A glutamate projects from a helix of Nickel-responsive regulator 1, a negative charge among methionine and isoleucine neighbors. This protein is our target, and the site around that glutamate also takes in an exposed strand edge, a second helix and the face of a sheet.

The target sequence: MTIVSVSIPEEMVDEMDTIQKSMGFSGRSELIRAALRGLIADNREKNGISGEVNALIVATHDQSNEEAVTRLKHSFEDIVKTHLHNKLSRRSCAELFLVQGDGSKITSMASAFQKDEGMRSVKLVIV

The starting design, a 64-residue minibinder: GFVTITFDADADGDSSSPRAARLAAGYLEAASFLYSLKERGEITEAQYRQKMAVVREFFRELAQ

A model of the two together, with the target as the first chain:
């Protein structure tokens, strides 16, 4: 038995309650345990994905790299379901891609973004 | 404000599927990312709410 306490901003708790209800978790504790187990499993098995996959790609880059990002997105347009773009301070941009499709194509997209020299960070989260 | 949540990390008997767990993790990752942008002043509260609405719709569709 390992008792853990976490302090979470109220606005984040509101988001947690939304997903907890829509996905049928019994409460906040079950949600947190499930999300943590999902994250741990994902880190161990990234190379073995196949079939239809849903994923989140989070990327940051300098504003000067926007054209390259647009070209990369077009190369993978068939798997991009949602794209949220944010201009940030210090000439940075943040991209959030919600993707669905063939697992090998999703890993190829993440790899293509990671290889681009204008990218500051790229993270792939299988969902 | 902040909310404190206390839980047993080793608890057994959860009924959630592996798919539900992955969806929850992904949703909270997206939410945490957007929230951090708001807290750093990179996006406004209104922009955060608008973008979270889009994220919620995406995950709602996946949960069906």
């Amino acid at each position: 038995m390992t008792i853990v306490s976490v302090s979470i901003p109220e606005e984040m708790v509101d988001e947690m309650d939304t997903i907890q209800k829509s996905m049928g978790f019994s409460g906040r504790s079950e949600l947190i345990r499930a999300a943590l187990r999902g994250l741990i499993a994902d880190n161990r098995e990234k190379n073995g994905i196949s079939g239809e996959v849903n994923a989140l790609i989070v990327a940051t880059h300098d504003q000067s790299n926007e054209e390259a990002v647009t070209r990369l997105k077009h190369s993978f347009e068939d798997i991009v379901k949602t794209h949220l773009h944010n201009k940030l301070s210090r000439r940075s941009c943040a991209e959030l891609f919600l993707v669905q499709g063939d697992g090998s194509k999703i890993t190829s997209m993440a790899s293509a973004f990671q290889k681009d020299e204008g990218m500051r960070s790229v993270k792939l989260v299988i969902v | 404000g902040f909310v404190t949540i206390t839980f047993d990390a080793d608890a057994d008997g959860d009924s959630s599927s592996p798919r539900a767990a992955r969806l929850a993790a992904g949703y909270l990752e997206a939410a945490s990312f957007l929230y951090s942008l708001k807290e750093r002043g990179e996006i406004t509260e209104a922009q955060y709410r608008q973008k979270m609405a889009v994220v919620r719709e995406f995950f709602r569709e996946l949960a069906q």

The binder pairs its single strand with the target's residues 2 to 8 and lays two helices across the rest of the site. Every structure and binding outcome here is computed, with nothing measured. Each mutant carries substitutions in the binder and is compared with the reference, the best design so far.

Do Y to F at position 27 and K to R at position 38 leave affinity intact? No, predicted affinity actually increases. On the binder's first helix, F27 gives up a hydrogen bond to the target's E15 but still rests against E15 and I19, while R38 preserves the salt bridge to the target's E11. Neither substitution can be credited alone, and both enter the reference.

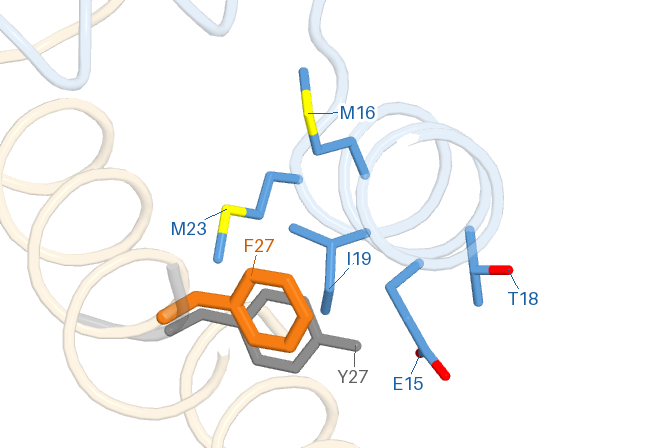
Y to F at position 27, with the old side chain gray, the new one orange and target residues, including E15 and I19, blue. Each close-up shows one of several predicted models, with close polar atoms joined by dashes; the discussion ignores those that don't recur across predictions.

True or false: with E to K at position 29 and R to V at position 38, the mutant binds less tightly than the reference? True, it is predicted to bind less tightly, and it cannot be placed reliably on the target. The old side chains form salt bridges with the target's K123 and E11. Lysine would face a like charge and valine cannot pair with glutamate, so either could be responsible.

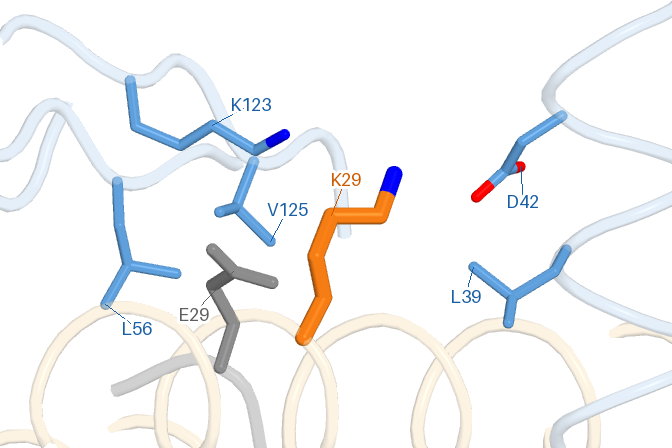
E to K at position 29, near the target's L56, K123 and V125.

Does binding rise after F to T at position 2 and T to Y at position 6? No, modelled binding falls. On the binder's strand, F2 covers the target's S7, I8 and P9, whereas threonine reaches only I8. Tyrosine trades a hydrogen bond to the target's S5 for packing against I3 and S5. A new hydrogen bond from binder T4 to target S7 apparently fails to compensate.

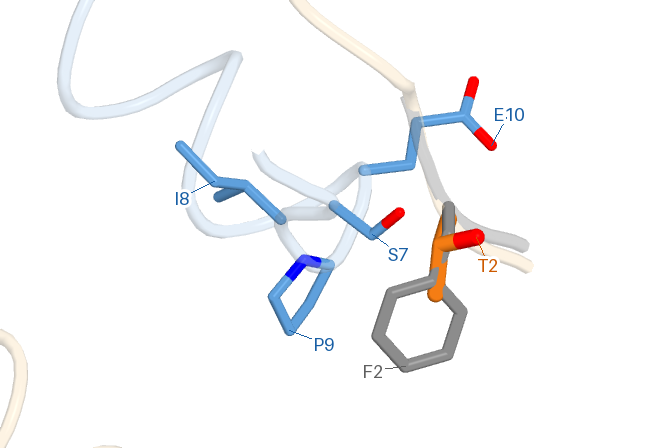
F to T at position 2, beside the target's S7, I8 and P9.

Does V to P at position 3 leave affinity intact? No, predicted affinity drops, and no dependable bound arrangement emerges. The binder's V3 pairs its backbone with the target's I8 and touches E10 and V13. Proline lacks an amide hydrogen and restricts the backbone, so it probably disrupts the strand pairing.

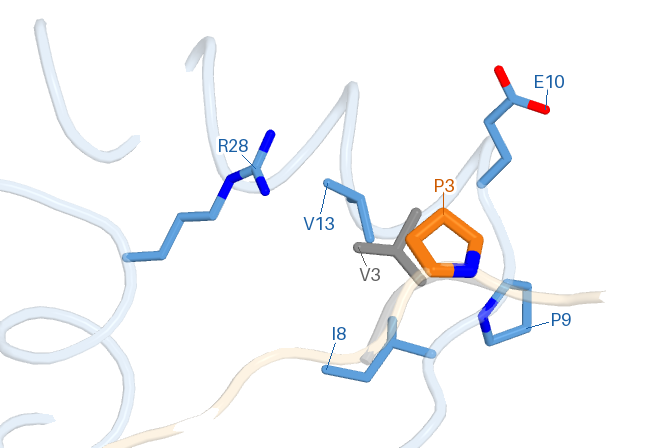
V to P at position 3, near the target's I8, E10 and V13.

True or false: T to V at position 6 with Y to F at position 48 weakens binding? True, the prediction is weaker, with the binder's placement uncertain. Each substitution removes a hydroxyl. The binder's T6 hydrogen bonds to the target's S5, while Y48, on its second helix, only grazes the target's E11. Losing the S5 bond is a plausible cause, though it is not tested alone.

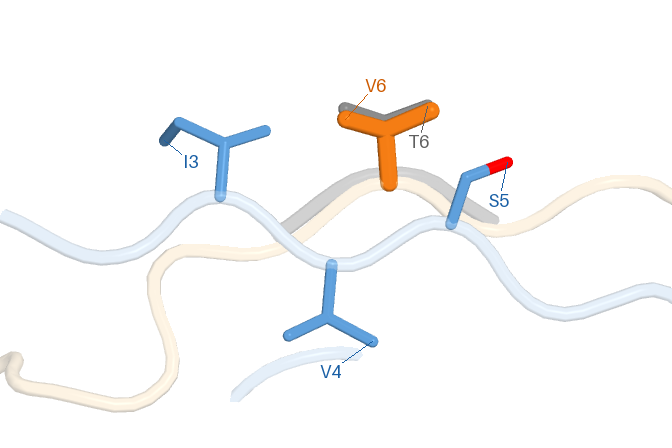
T to V at position 6, beside the target's I3, V4 and S5.

Can you determine whether binding rises after F to H at position 27? Yes, predicted binding rises, and H27 joins the reference. Histidine stays against the target's I19 and forms a hydrogen bond to E15, while the binder's neighboring L28 also reaches I19. The original tyrosine bonds to E15 too, so the advantage may lie in offering that bond from a more compact ring.

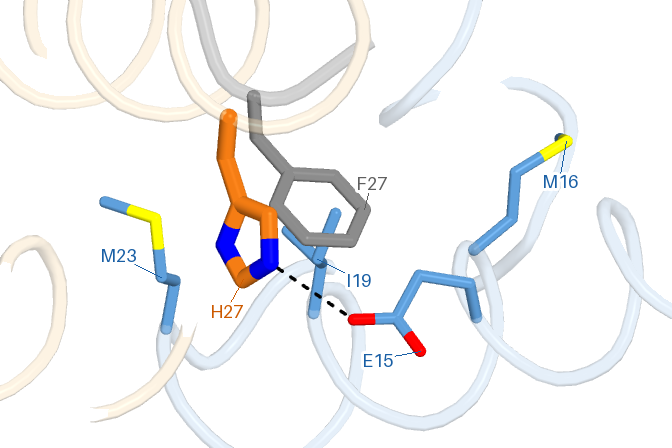
F to H at position 27, near the target's E15, M16 and I19.

Does affinity survive A to G at position 9 together with L to S at position 23? No, computed affinity drops sharply, and the complex has no trustworthy arrangement. In the reference, A9 sits just past the strand and bonds to the backbone of the target's T2, while L23 lies against the target's M23 and V127. Glycine may loosen the loop, and serine likely forfeits the hydrophobic contact.

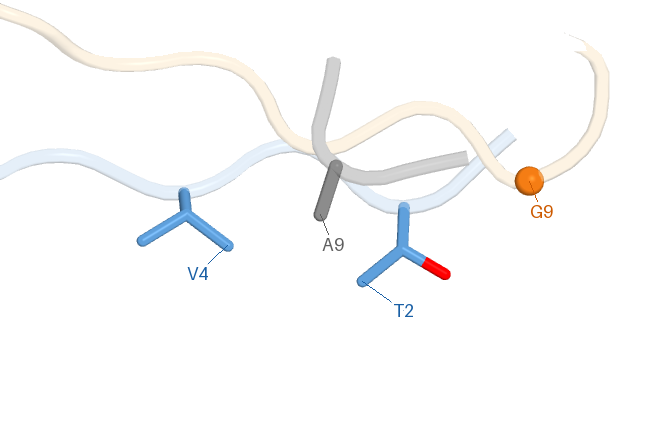
A to G at position 9, overlaid on the reference pose beside the target's T2 and V4.

True or false: the mutant with F to T at position 2 and A to L at position 24 binds less tightly? True, and by a wide predicted margin. Threonine again loses the target's S7 and P9. The binder's A24 touches only the target's F25, but leucine pushes in among I19, F25, L31, A34 and A35. Contacts with the target's M16, M23 and E30 disappear elsewhere, suggesting that the extra bulk displaces the binder.

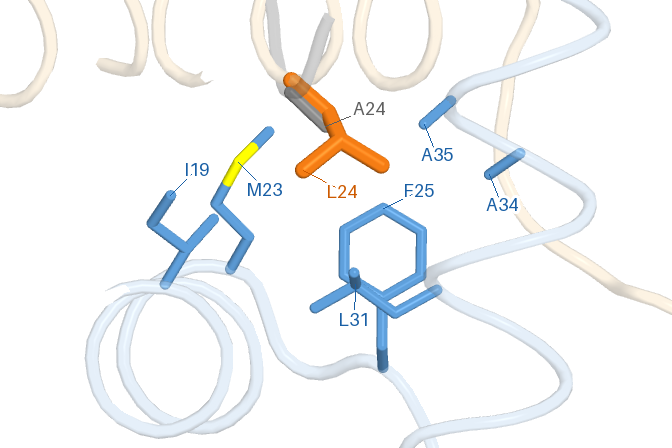
A to L at position 24, among the target's I19, F25, L31, A34 and A35.

Does binding rise after H to V at position 27? No, it is predicted to fall. Valine touches the target's I19 and M23 but cannot hydrogen bond to E15, which supports the idea that a compact polar ring suits this partly charged spot.

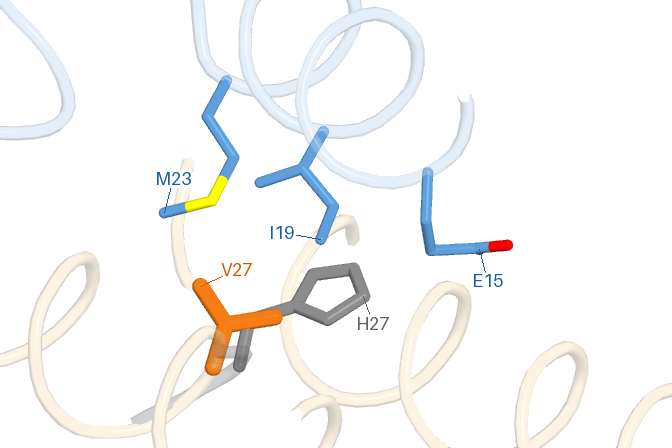
H to V at position 27, near the target's E15, I19 and M23.

Do I to L at position 43 and K to N at position 51 leave affinity unchanged? No, modelled affinity increases, and both are carried forward. In the loop between the binder's helices, leucine touches the target's N86 just as isoleucine does. On the second helix, asparagine keeps contact with the target's L84, adds L96 and hydrogen bonds to N86. A short neutral amide may suit this largely hydrophobic sheet better than a long charged chain.

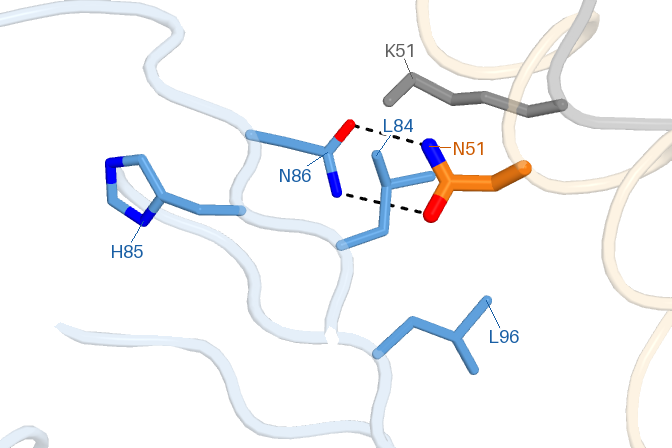
K to N at position 51, facing the target's L84, N86 and L96.

True or false: R to K at position 38 with N to K at position 51 loosens binding? True, predicted binding is looser. Lysine at 38 retains the salt bridge to the target's E11, but lysine at 51 only brushes the target's L84, H85 and N86, losing the hydrogen bond and the L96 contact. That points toward position 51 without excluding a contribution from 38.

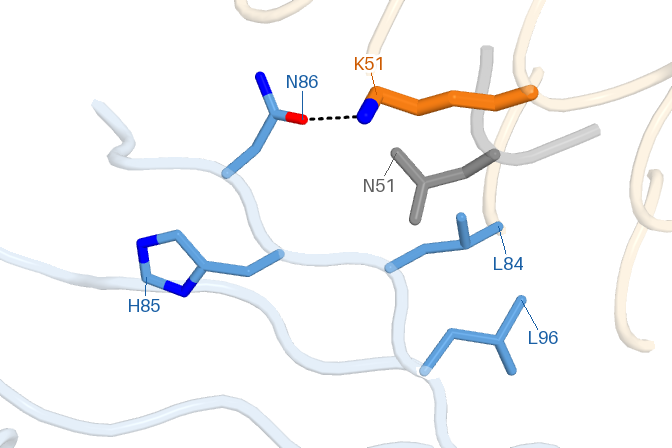
N to K at position 51, facing the target's L84, H85, N86 and L96.

Can you determine whether binding rises after F to Y at position 58? In the prediction it stays flat, so the reference keeps F58. This second-helix ring lies against the target's N54, A55, L56 and L98. Tyrosine holds on to both leucines and bonds to the backbone of A55, perhaps an even exchange of packing for a polar contact.

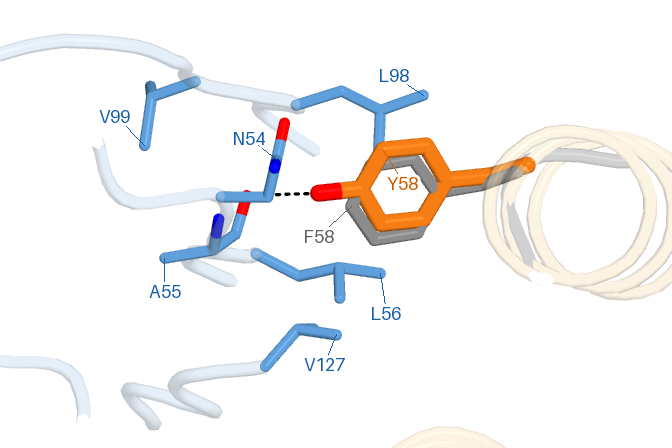
F to Y at position 58, near the target's N54, A55, L56 and L98.

Does L to I at position 43 leave affinity intact? Yes, predicted affinity is intact, and L43 stays in the reference. Isoleucine shifts from the target's N86 to L88, and nearby binder residues gain hydrogen bonds to the target's T60 and S121. Because this reversal has so little effect, the earlier gain from changing positions 43 and 51 probably belongs to N51.

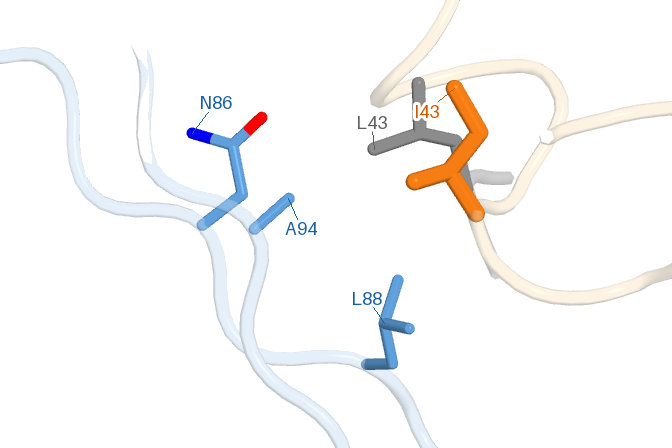
L to I at position 43, near the target's N86, L88 and A94.

True or false: the mutant with A to K at position 30 binds less tightly than the reference? True, it is expected to bind far less tightly. Alanine on the first helix sits against the target's L56, and lysine extends across L56, V58 and V125, all hydrophobic. The binder's E29 also loses its salt bridge to the target's K123. Both bulk and a poorly accommodated charge could contribute.

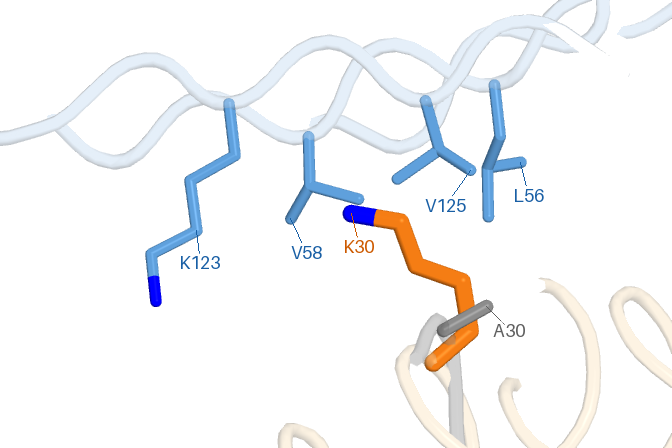
A to K at position 30, facing the target's L56, V58, K123 and V125.

Does binding rise after E to L at position 42? No, computed binding falls. This loop glutamate only skims the target's T60, L88, S92 and R120, while leucine settles against L88, so the contacts do not explain the loss. Weak attraction between glutamate and R120 is one possibility.

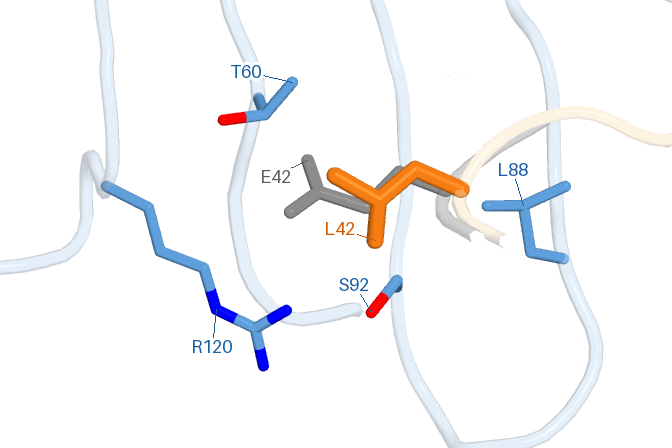
E to L at position 42, near the target's T60, L88, S92 and R120.

Do L to I at position 23 and F to Y at position 58 preserve affinity? Yes, predicted affinity holds, though neither is adopted. Isoleucine keeps the target's M23 but loses V127, and tyrosine again bonds to the backbone of the target's A55. Both positions seem to tolerate close chemical relatives.

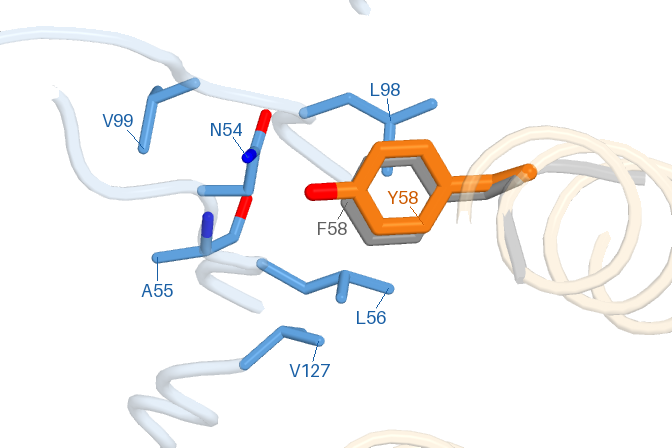
F to Y at position 58, beside the target's A55, L98 and V127.

True or false: G to E at position 41 weakens binding? False; modelled binding is roughly equal, and the reference is unchanged. Either residue makes only glancing contact with the target's L88, so the added side chain on this loop probably stays mostly in solvent.

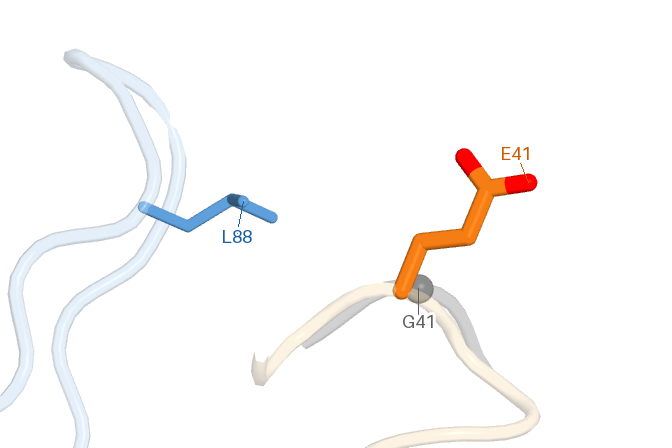
G to E at position 41, near the target's L88.

Does binding rise after A to F at position 24 and A to Y at position 30? No, it falls steeply in the prediction. Phenylalanine reaches beyond the target's F25 to I19, M23, L31, A34 and A35, and tyrosine adds the target's V58 to L56. Meanwhile, binder L37 parts from target T60. Their shares cannot be separated, but every mutant enlarging either alanine fares much worse, suggesting that space is tight.

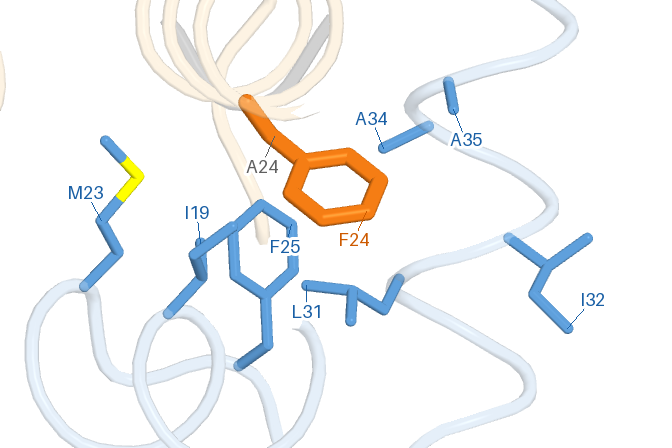
A to F at position 24, among the target's I19, M23, F25, L31, A34 and A35.

Do L to V at position 37 and V to I at position 55 leave affinity intact? Yes, computed affinity is about the same, and neither is kept. Position 37 on the first helix still meets the target's T60, and position 55 on the second remains at the fringe of the target's L56 and L96.

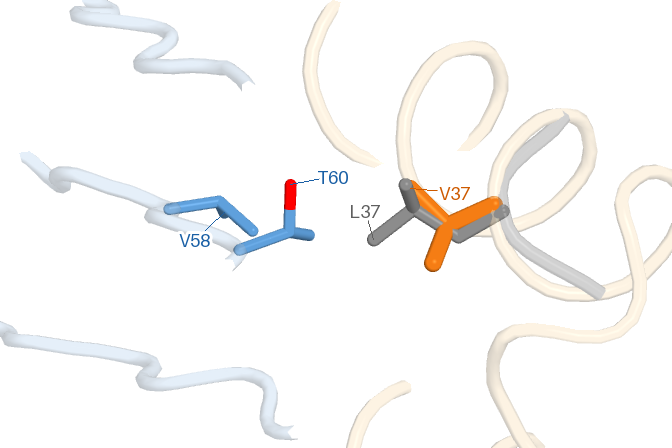
L to V at position 37, near the target's V58 and T60.

The best design overall therefore differs from the start by Y to H at position 27, K to R at position 38, I to L at position 43 and K to N at position 51. It is predicted to bind far better than the starting design, and its interface is modelled with confidence.

Its sequence: GFVTITFDADADGDSSSPRAARLAAGHLEAASFLYSLRERGELTEAQYRQNMAVVREFFRELAQ

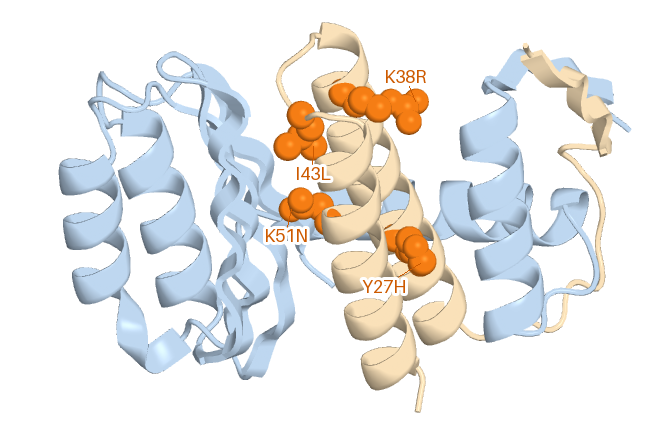
The final complex, with the target pale blue, the binder pale orange and the side chains that differ from the start as orange spheres.

What, then, does this target want from a binder? The predictions favor an unbroken strand paired with the target's edge, with a broad ring at binder position 2, valine at 3 and a hydrogen-bonding threonine at 6. On the first helix they favor histidine at 27 for the target's E15 and I19, and small alanines at 24 and 30. Paired substitutions also suggest keeping a hydrophobic residue at 23, an acid at 29 for the target's K123 and a base at 38 for its E11. On the second helix, asparagine at 51 suits the target's N86, and either phenylalanine or tyrosine serves at 58.

Conservative changes at binder positions 37, 43 and 55 appear tolerated, as does glutamate at 41. The predictions argue against proline at 3, valine at 27 and leucine at 42. They argue most strongly against mutants that put bulky side chains at 24 or 30, however many contacts these add, or that combine glycine at 9 with serine at 23.